# Swapping residues in an antibody against a DUF6916 family protein

The target is a DUF6916 family protein from Pokkaliibacter: MTIPVDLSIVSHEDFHKVLGNTFVVENTGIECTLTSVSARKPHPDLPRTPFSLTFTSNSKAILPQGTYHLINPDLPDLSIFIVPIKEEQTGIVYQAVFN

The starting antibody Fv, numbered sequentially along each chain: VH: DVQLQESGPSLVKPSQTLSLTCSVTGDSVTSDEWSWIRKFPGNRLEYMGYVDLDGDTDYNPSLKSRISITRDTSKNQYYLDLNSVTTEDTATYYCANGQGQYWGQGTLVTVSA VL: DIVLTQSPATLSVTPGNSVSLSCRASQSINEGLHWYQQKSHESPRLLIKFTNKLESGIPSRFSGSGSGTDFTLSINSVETEDFGMYFCQQVYEEPRTFGGGTKLEIK

A model of the two together, with the target as the first chain:
């Protein structure tokens, strides 16, 4: 039995530590690289600084937008909502947004 | 496929604002991070800053408040404004996407009286 | 700012031989290093992302290795089109910074 991870407790700094690392998208056969971590400007009324991530896959297969279990050994297992935002020559760029 | 092209003046006088345009084709200016980089005489490269997918910017502290990077989604362009230039701002200016996969051809801007 | 030191400044090589170019960071940047080639009168060309990920369309004779502070770009069996400038770039911490470059020239 897997304990759900509360995405409200992760920050852009957690992902910064694994920038450039490979994530496995569970049950898809697709791997992707965390290619950017972009923090927005902090706002004193927000519980955390908003940020966005891009993941770039090595496959031209397009995952429909949705929530996927992204696995990296240096992070707890996370269920992240990702959206395909563009096609590159060898893969697809996905965005995840955390408010 | 994706192509970037810089345009703007090649000669700017000291104390004026250097303004450059990057025209993007083959991709949307809202679908990537878009950067300005410059190369000084003597082969030194400086990363100037970027505008991200959400329209937020991050600037090299060495440029402080002199720099502004903006975008226009209807024209699919993004811009560099560098205020109060000096001869030390003479360089070849490049636009590029954030991952460095696509670059414009570069435009030499000379700052001279 | 993170300083990247590239060595040697100039490397002379006969086509067909293999070379290694060094980039050293002033602090750990994990895997956050890219490599570019720039030939005369051309724009930079991305070769390697994140230490060892070969960019699409780049010949497999190029490879990258290292981690932390010490990074290497390797070119197996240098070809005549490989001569030019090579720059490393760290993308770990803002502002992103470039190394001073290594000139690869024919011996």
């Amino acid at each position: 039995m897997t304990i759900p991870v509360d995405l409200s407790i992760v920050s852009h700094e957690d992902f910064h530590k694994v920038l450039g690392n490979t994530f496995v998208v569970e049950n898809t056969g697709i791997e992707c690289t965390l290619t950017s971590v972009s923090a927005r400007k902090p706002h004193p009324d927000l519980p955390r600084t908003p940020f966005s991530l891009t993941f770039t896959s090595n496959s031209k297969a397009i995952l429909p937008q949705g929530t996927y279990h992204l696995i990296n050994p240096d992070l707890p297992d996370l269920s992240i909502f990702i959206v395909p935002i563009k096609e590159e020559q060898t893969g697809i760029v996905y965005q995840a947004v955390f408010n | 496929d994706v192509q970037l092209q810089e345009s703007g003046p090649s000669l700017v006088k000291p104390s004026q604002t250097l303004s450059l345009t990057c025209s993007v084709t083959g991709d949307s200016v809202t679908s990537d991070e878009w950067s300005w980089i410059r190369k000084f005489p003597g082969n030194r490269l400086e990363y100037m800053g970027y505008v991200d997918l959400d329209g937020d910017t991050d600037y090299n502290p060495s440029l402080k408040s002199r720099i502004s990077i903006t975008r226009d989604t209807s024209k699919n362009q993004y811009y560099l404004d560098l205020n109060s230039v000096t001869t030390e701002d003479t360089a070849t200016y490049y636009c590029a996407n954030g991952q460095g996969q696509y670059w414009g051809q570069g435009t030499l801007v000379t700052v001279s009286a | 700012d993170i300083v990247l030191t590239q060595s040697p400044a100039t490397l002379s090589v006969t086509p067909g031989n293999s070379v290694s170019l060094s980039c050293r960071a002033s602090q750990s940047i994990n895997e956050g290093l890219h490599w570019y080639q720039q030939k005369s009168h051309e724009s930079p060309r991305l070769l390697i992302k994140f230490t060892n990920k070969l960019e699409s369309g780049i010949p497999s004779r190029f490879s990258g290795s290292g981690s932390g502070t010490d990074f290497t770009l390797s070119i197996n069996s240098v070809e005549t089109e490989d001569f030019g400038m090579y720059f490393c770039q760290q993308v770990y911490e803002e502002p992103r910074t470039f190394g001073g470059g290594t000139k690869l020239e024919i011996k």

Every structure and binding outcome here is a computed prediction, and nothing has been measured.

## Heavy Q101E, light V91F and Y92G

Against the parent sequence, for now our starting antibody, the variant with heavy Q101E, light V91F and light Y92G loses heavily on predicted affinity. In the parent, heavy Q101 hydrogen-bonds to target E88, light V91 grazes target L19, and light Y92 rests against target H16. Glutamate may repel E88, and glycine removes a ring, but the variant has no reliable bound structure to check. We keep the parent.

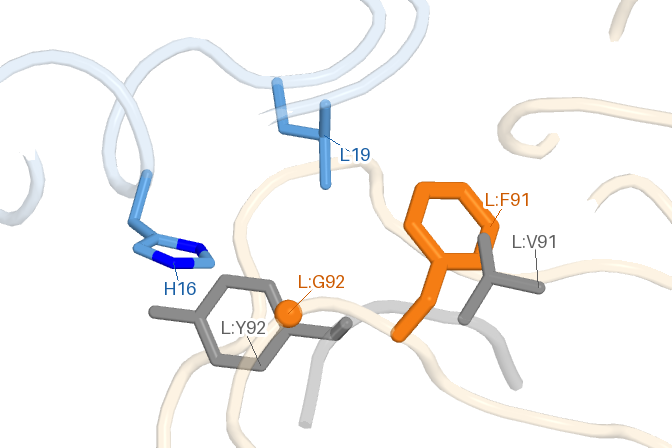
Light Y92G and V91F beside target H16 and L19, with old side chains gray, new ones orange and target residues blue. Throughout, dashed lines are the polar contacts of just the one model drawn; only those that persist from model to model count as bonds in the text.

## Light K53Y, S56N and Y92S

Relative to the parent sequence, light K53Y, S56N and Y92S make a far poorer predicted binder. All replace interface residues: light K53 hydrogen-bonds to the backbone of target G20, light S56 bonds to target Q89, and light Y92 meets target H16. The variant cannot be placed with confidence, so we cannot tell which change matters.

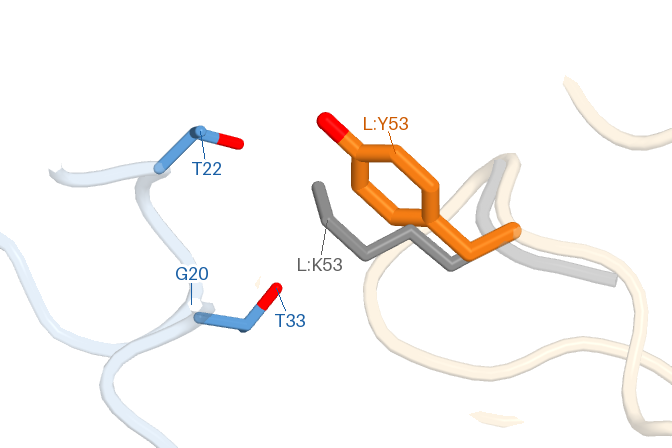
Light K53Y, overlaid on the parent's pose, near target G20, T22 and T33.

## Heavy D54Q and Q101K, light F50Q

The predicted binding verdict for heavy D54Q, heavy Q101K and light F50Q: greatly worsened. Heavy D54 gives up the charge that pairs with target R40, and light F50 gives up a ring covering target L19, G20, T33 and T35. Lysine might seem a good partner for target E88, yet no dependable pose emerges for this combination.

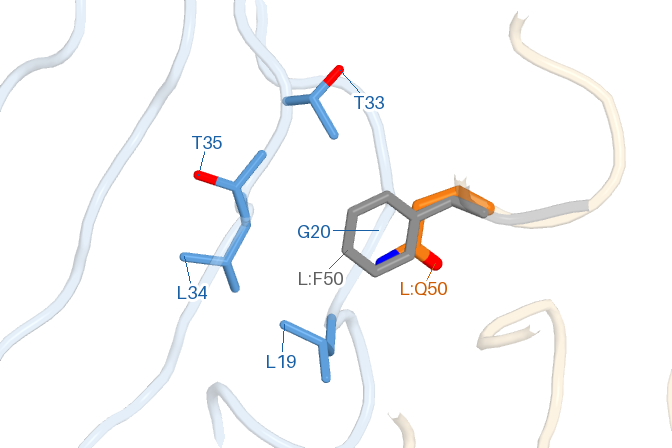
Light F50Q, overlaid on the parent's pose, near target L19, G20, T33 and T35.

## Heavy L53S and D54N, light N30V

Here is the binder carrying heavy L53S, heavy D54N and light N30V, which is predicted to fall far short of the parent sequence. Heavy L53 and light N30 only brush the target, while heavy D54 forms a salt bridge with target R40. Asparagine keeps aspartate's shape without its charge, a plausible cost, though the variant's placement is too uncertain to confirm it.

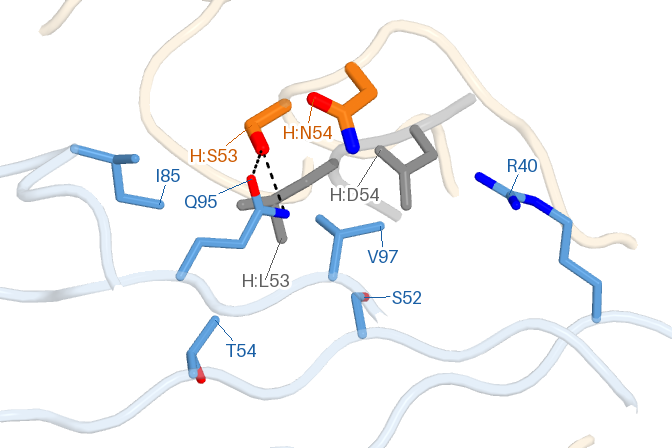
Heavy L53S and D54N near target R40, T54, I85 and Q95.

## Heavy S31T, light N30Y and Y92F

Next we assess heavy S31T with light N30Y and Y92F, and predicted binding is stronger than that of the parent sequence. Glancing contacts become real packing: heavy T31 against target K86, and light Y30 against target K17. Light F92 keeps the packing and backbone hydrogen bond to target H16 and also reaches K17. Lysine has a long hydrocarbon stem, which probably suits these rings and the added methyl group.

Elsewhere, heavy D52 gains a hydrogen bond to target S38, while heavy Q101 and light S56 lose theirs to target E88 and Q89. The swaps share the credit, and all carry forward as the new parent sequence.

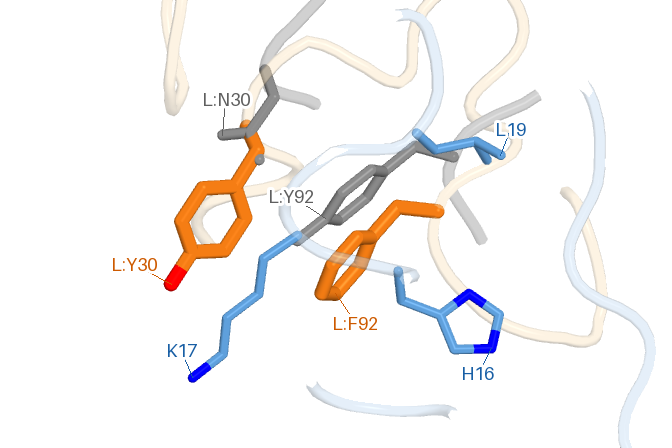
Light Y92F and N30Y beside target H16, K17 and L19.

## Heavy L53Y, light Y30V and L33V

Against this new parent, the variant with heavy L53Y, light Y30V and light L33V loses badly on predicted affinity. Heavy L53 now lies against target T54 and Q95, where tyrosine may fit less well, and light Y30V removes a ring from target K17. Light L33 has no consistent target contact. Without a trustworthy pose, any explanation remains a guess.

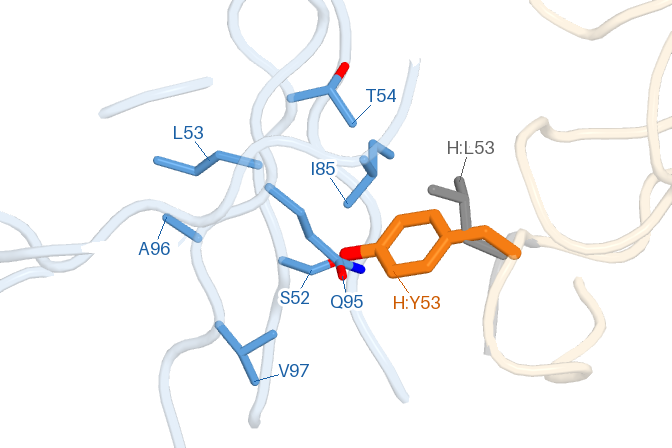
Heavy L53Y, overlaid on the parent's pose, near target T54, I85 and Q95.

## Heavy T31W, light Y30E and F92T

Relative to the parent sequence, heavy T31W, light Y30E and light F92T make a much poorer predicted binder. The light-chain rings around target H16 and K17 disappear, and a bulky tryptophan replaces the threonine against target K86. No convincing complex results, which suggests that offering K17 an opposite charge cannot make up for the other changes.

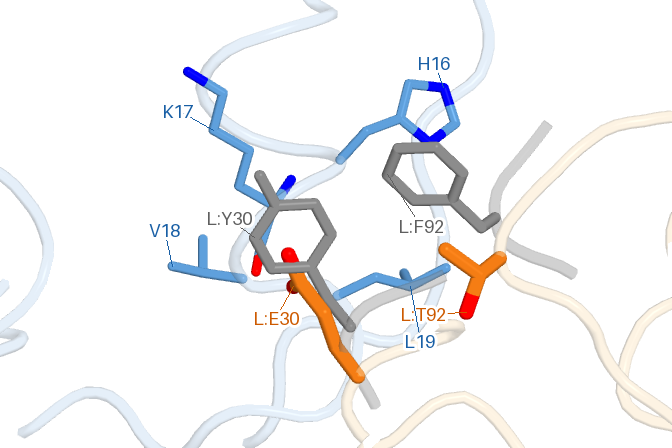
Light F92T and Y30E beside target H16, K17 and L19.

## Heavy T31Q, light F50Y

For heavy T31Q with light F50Y, the computed verdict is sharply worsened binding. Light F50 lies over target L19, G20 and T35, where an added hydroxyl might lack room or a bonding partner. Equally, the longer glutamine might spoil heavy T31's fit against target K86. The predicted pose is too uncertain to decide between them.

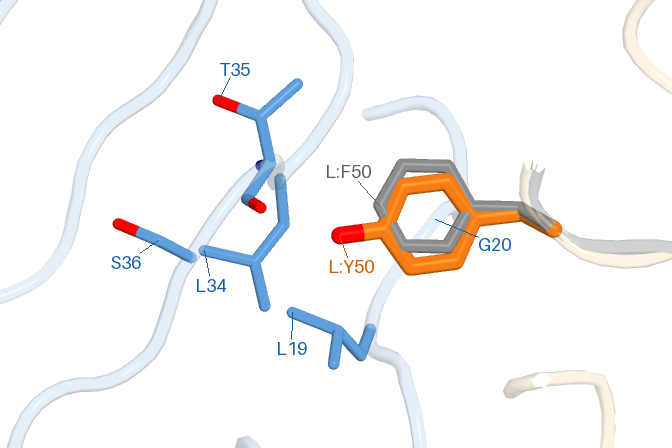
Light F50Y, overlaid on the parent's pose, near target L19, G20 and T35.

## Light Y30V and V91L

Now we have the binder carrying light Y30V and V91L, which underperforms the parent sequence in predicted binding. Light V30 hardly reaches target K17, and light F92 loses its packing there too. Light L91 grazes target L19 just as valine does. The loosened hold on K17 is the likely cost, even though light K53 gains a hydrogen bond to the backbone of target G20.

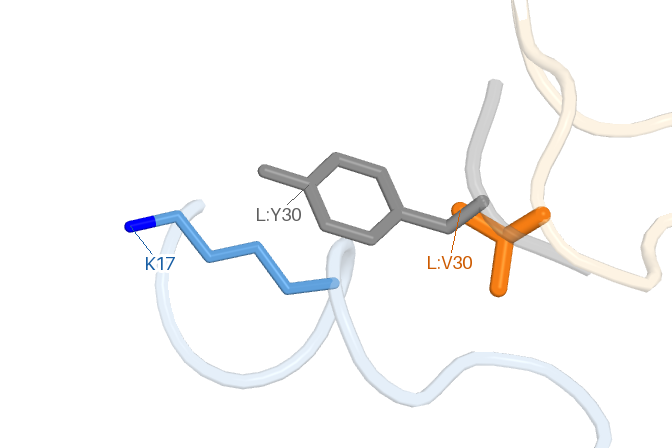
Light Y30V beside target K17.

## Heavy D27E and Y50S

We turn to heavy D27E with heavy Y50S, whose predicted binding is on par with that of the parent sequence. The longer heavy E27 keeps the salt bridge to target K86 and adds packing. Heavy S50 drops a faint contact with target S38, and light F92 slips off target K17. Gains and losses may cancel, and neither swap is kept.

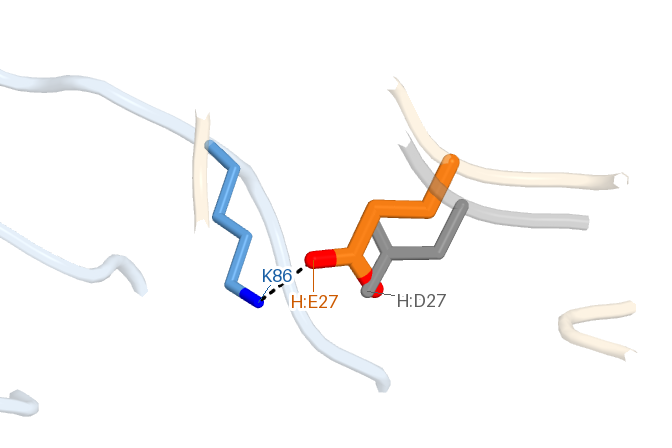
Heavy D27E beside target K86.

## Light E31A and V91L

Against the parent sequence, the light E31A and V91L variant wins on predicted affinity. The contacts do not explain why: before and after, light position 31 only skims target L19 and N21, and light position 91 only skims L19. We have also seen light V91L in a losing variant, so it is no guarantee of improvement. Both swaps join the parent sequence.

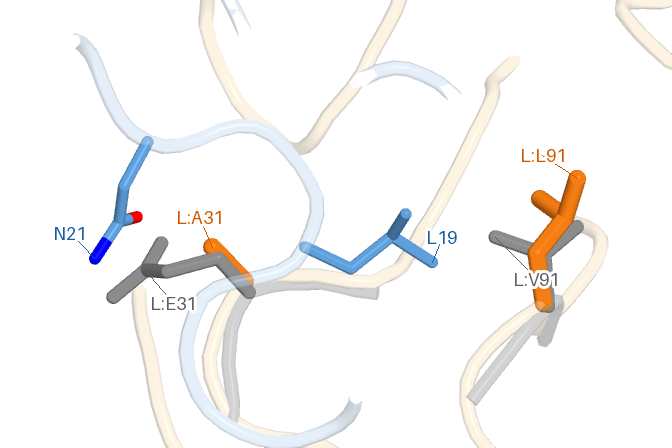
Light E31A and V91L beside target L19 and N21.

## Heavy D27F and Y50S

Relative to the updated parent, heavy D27F and Y50S make a poorer predicted binder. Heavy F27 leans on target K86 but cannot form a salt bridge. Heavy D56 also loses its packing and salt bridge with target R40, and light F92 comes off target K17. Since heavy Y50S ties when paired with D27E, the missing charge is the natural suspect, although those variants have different parents.

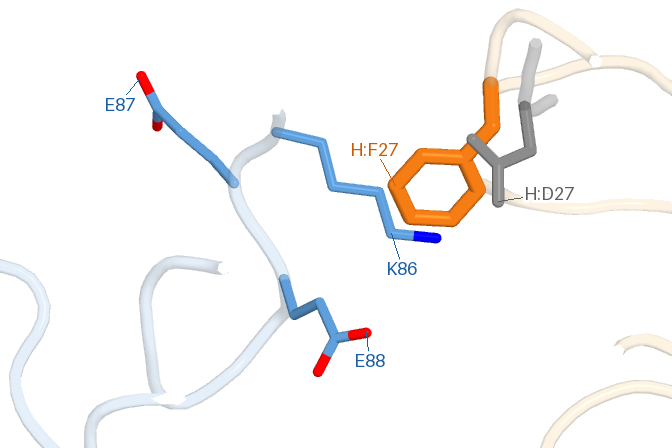
Heavy D27F near target K86, E87 and E88.

## Light F50A, K53L and L91I

The verdict on light F50A, K53L and L91I: predicted binding is far worse. Light A50 still meets target L19, but gives up the ring's contacts with G20, T33 and T35. Light L53 touches target G20 instead of T33, and light I91 makes only faint contacts.

The whole pose shifts, and heavy Q99 loses its hydrogen bond to the backbone of target T35. New contacts, including a salt bridge from heavy D52 to target R40, do not appear to compensate. The ring may help hold the antibody in position.

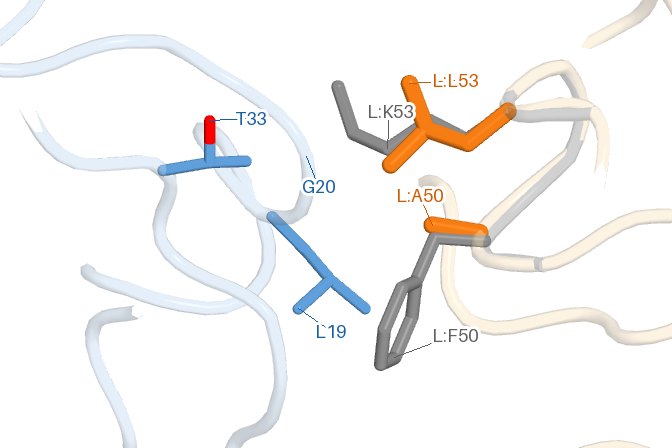
Light F50A and K53L near target L19, G20 and T33, with the parent overlaid on the new pose.

## Heavy Y50N and L53G, light F92L

Here is the binder carrying heavy Y50N, heavy L53G and light F92L, which trails the parent sequence in predicted binding. Heavy G53 has no side chain to lay against target T54 and Q95, and heavy N50 makes no lasting contact. Light L92 still touches target H16, but loses the backbone hydrogen bond and the contact with K17. Heavy D52 also releases target S38, so the cost may be spread across both chains.

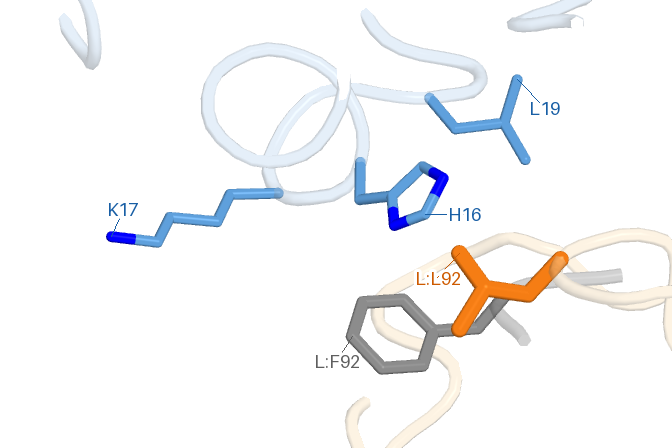
Light F92L beside target H16, K17 and L19.

## Heavy L53Y, light F50L and F92Y

We now assess heavy L53Y with light F50L and F92Y, and predicted binding is much weaker than the parent's. Heavy Y53 trades target Q95 for I85, light L50 no longer covers target T33, and light Y92 retains only its packing against target H16. Heavy Q99 also stops packing against target T35, and hydrogen bonds rearrange elsewhere. Together, these changes suggest that side-chain shape matters as well as hydrophobicity.

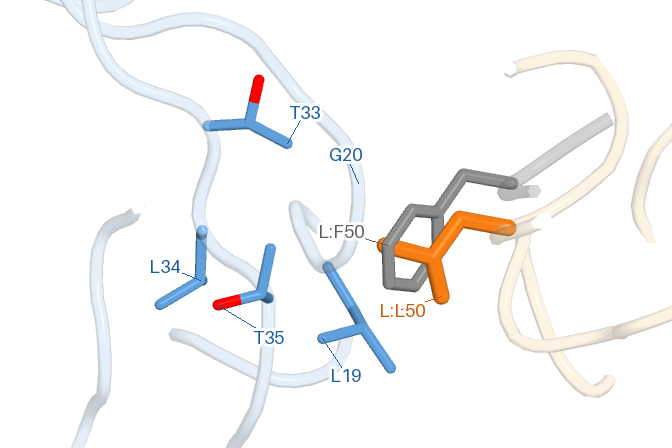
Light F50L near target L19, G20, T33 and T35.

## Heavy Y50H and Q99N, light A31K

Against the parent sequence, the variant with heavy Y50H, heavy Q99N and light A31K wins on predicted affinity. The shorter heavy N99 keeps the hydrogen bond to the backbone of target T35 while shedding the packing there. Heavy H50 has no stable target contact, and light K31, like alanine, only brushes target L19 and N21. These contacts leave the gain unexplained. All three swaps carry forward.

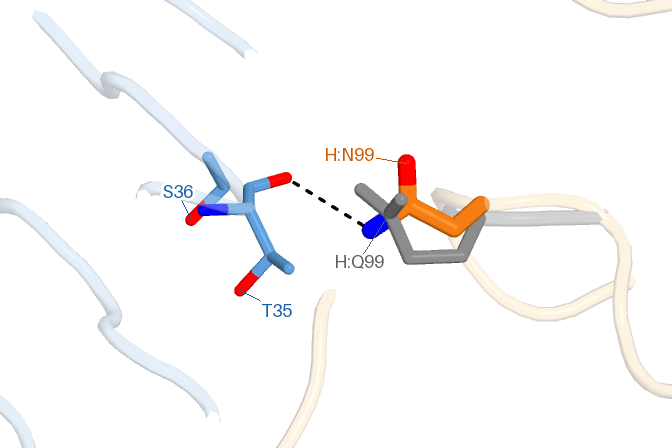
Heavy Q99N beside target T35 and S36.

## Heavy S31T, Y50H and Q99N with light N30Y, E31K, V91L and Y92F

These accumulated swaps give the best design overall, predicted to bind far better than the starting antibody, with a confidently modelled interface.

Its sequence: VH: DVQLQESGPSLVKPSQTLSLTCSVTGDSVTTDEWSWIRKFPGNRLEYMGHVDLDGDTDYNPSLKSRISITRDTSKNQYYLDLNSVTTEDTATYYCANGNGQYWGQGTLVTVSA VL: DIVLTQSPATLSVTPGNSVSLSCRASQSIYKGLHWYQQKSHESPRLLIKFTNKLESGIPSRFSGSGSGTDFTLSINSVETEDFGMYFCQQLFEEPRTFGGGTKLEIK

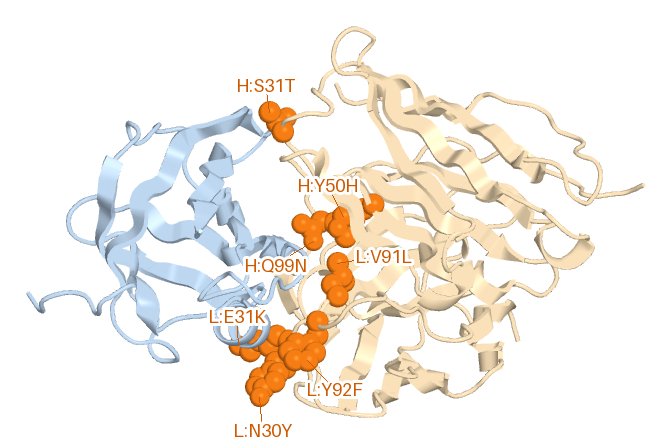
The whole final complex, with the target pale blue, the binder pale orange and side chains that differ from the start as orange spheres.

So what does this target want? On the heavy chain, the predictions favor acids facing its basic residues: heavy D27 and D32 at target K86, and heavy D54 and D56 at target R40. Glutamate appears acceptable at heavy 27. They also favor a compact threonine at heavy 31 against target K86, leucine at heavy 53 against target T54, and an amide at heavy 99 that reaches the backbone of target T35.

On the light chain, they favor particular rings: light Y30 at target K17, light F92 at target H16 and K17, and light F50 across target L19, G20, T33 and T35. Beside them, light K53 lies against target T33 and hydrogen-bonds to target T22.

The predictions argue against neutralizing those heavy-chain acids, shrinking the rings at light 30 and 92, or replacing light F50 or heavy L53. Because every variant combines swaps, each of these single-position preferences remains an inference.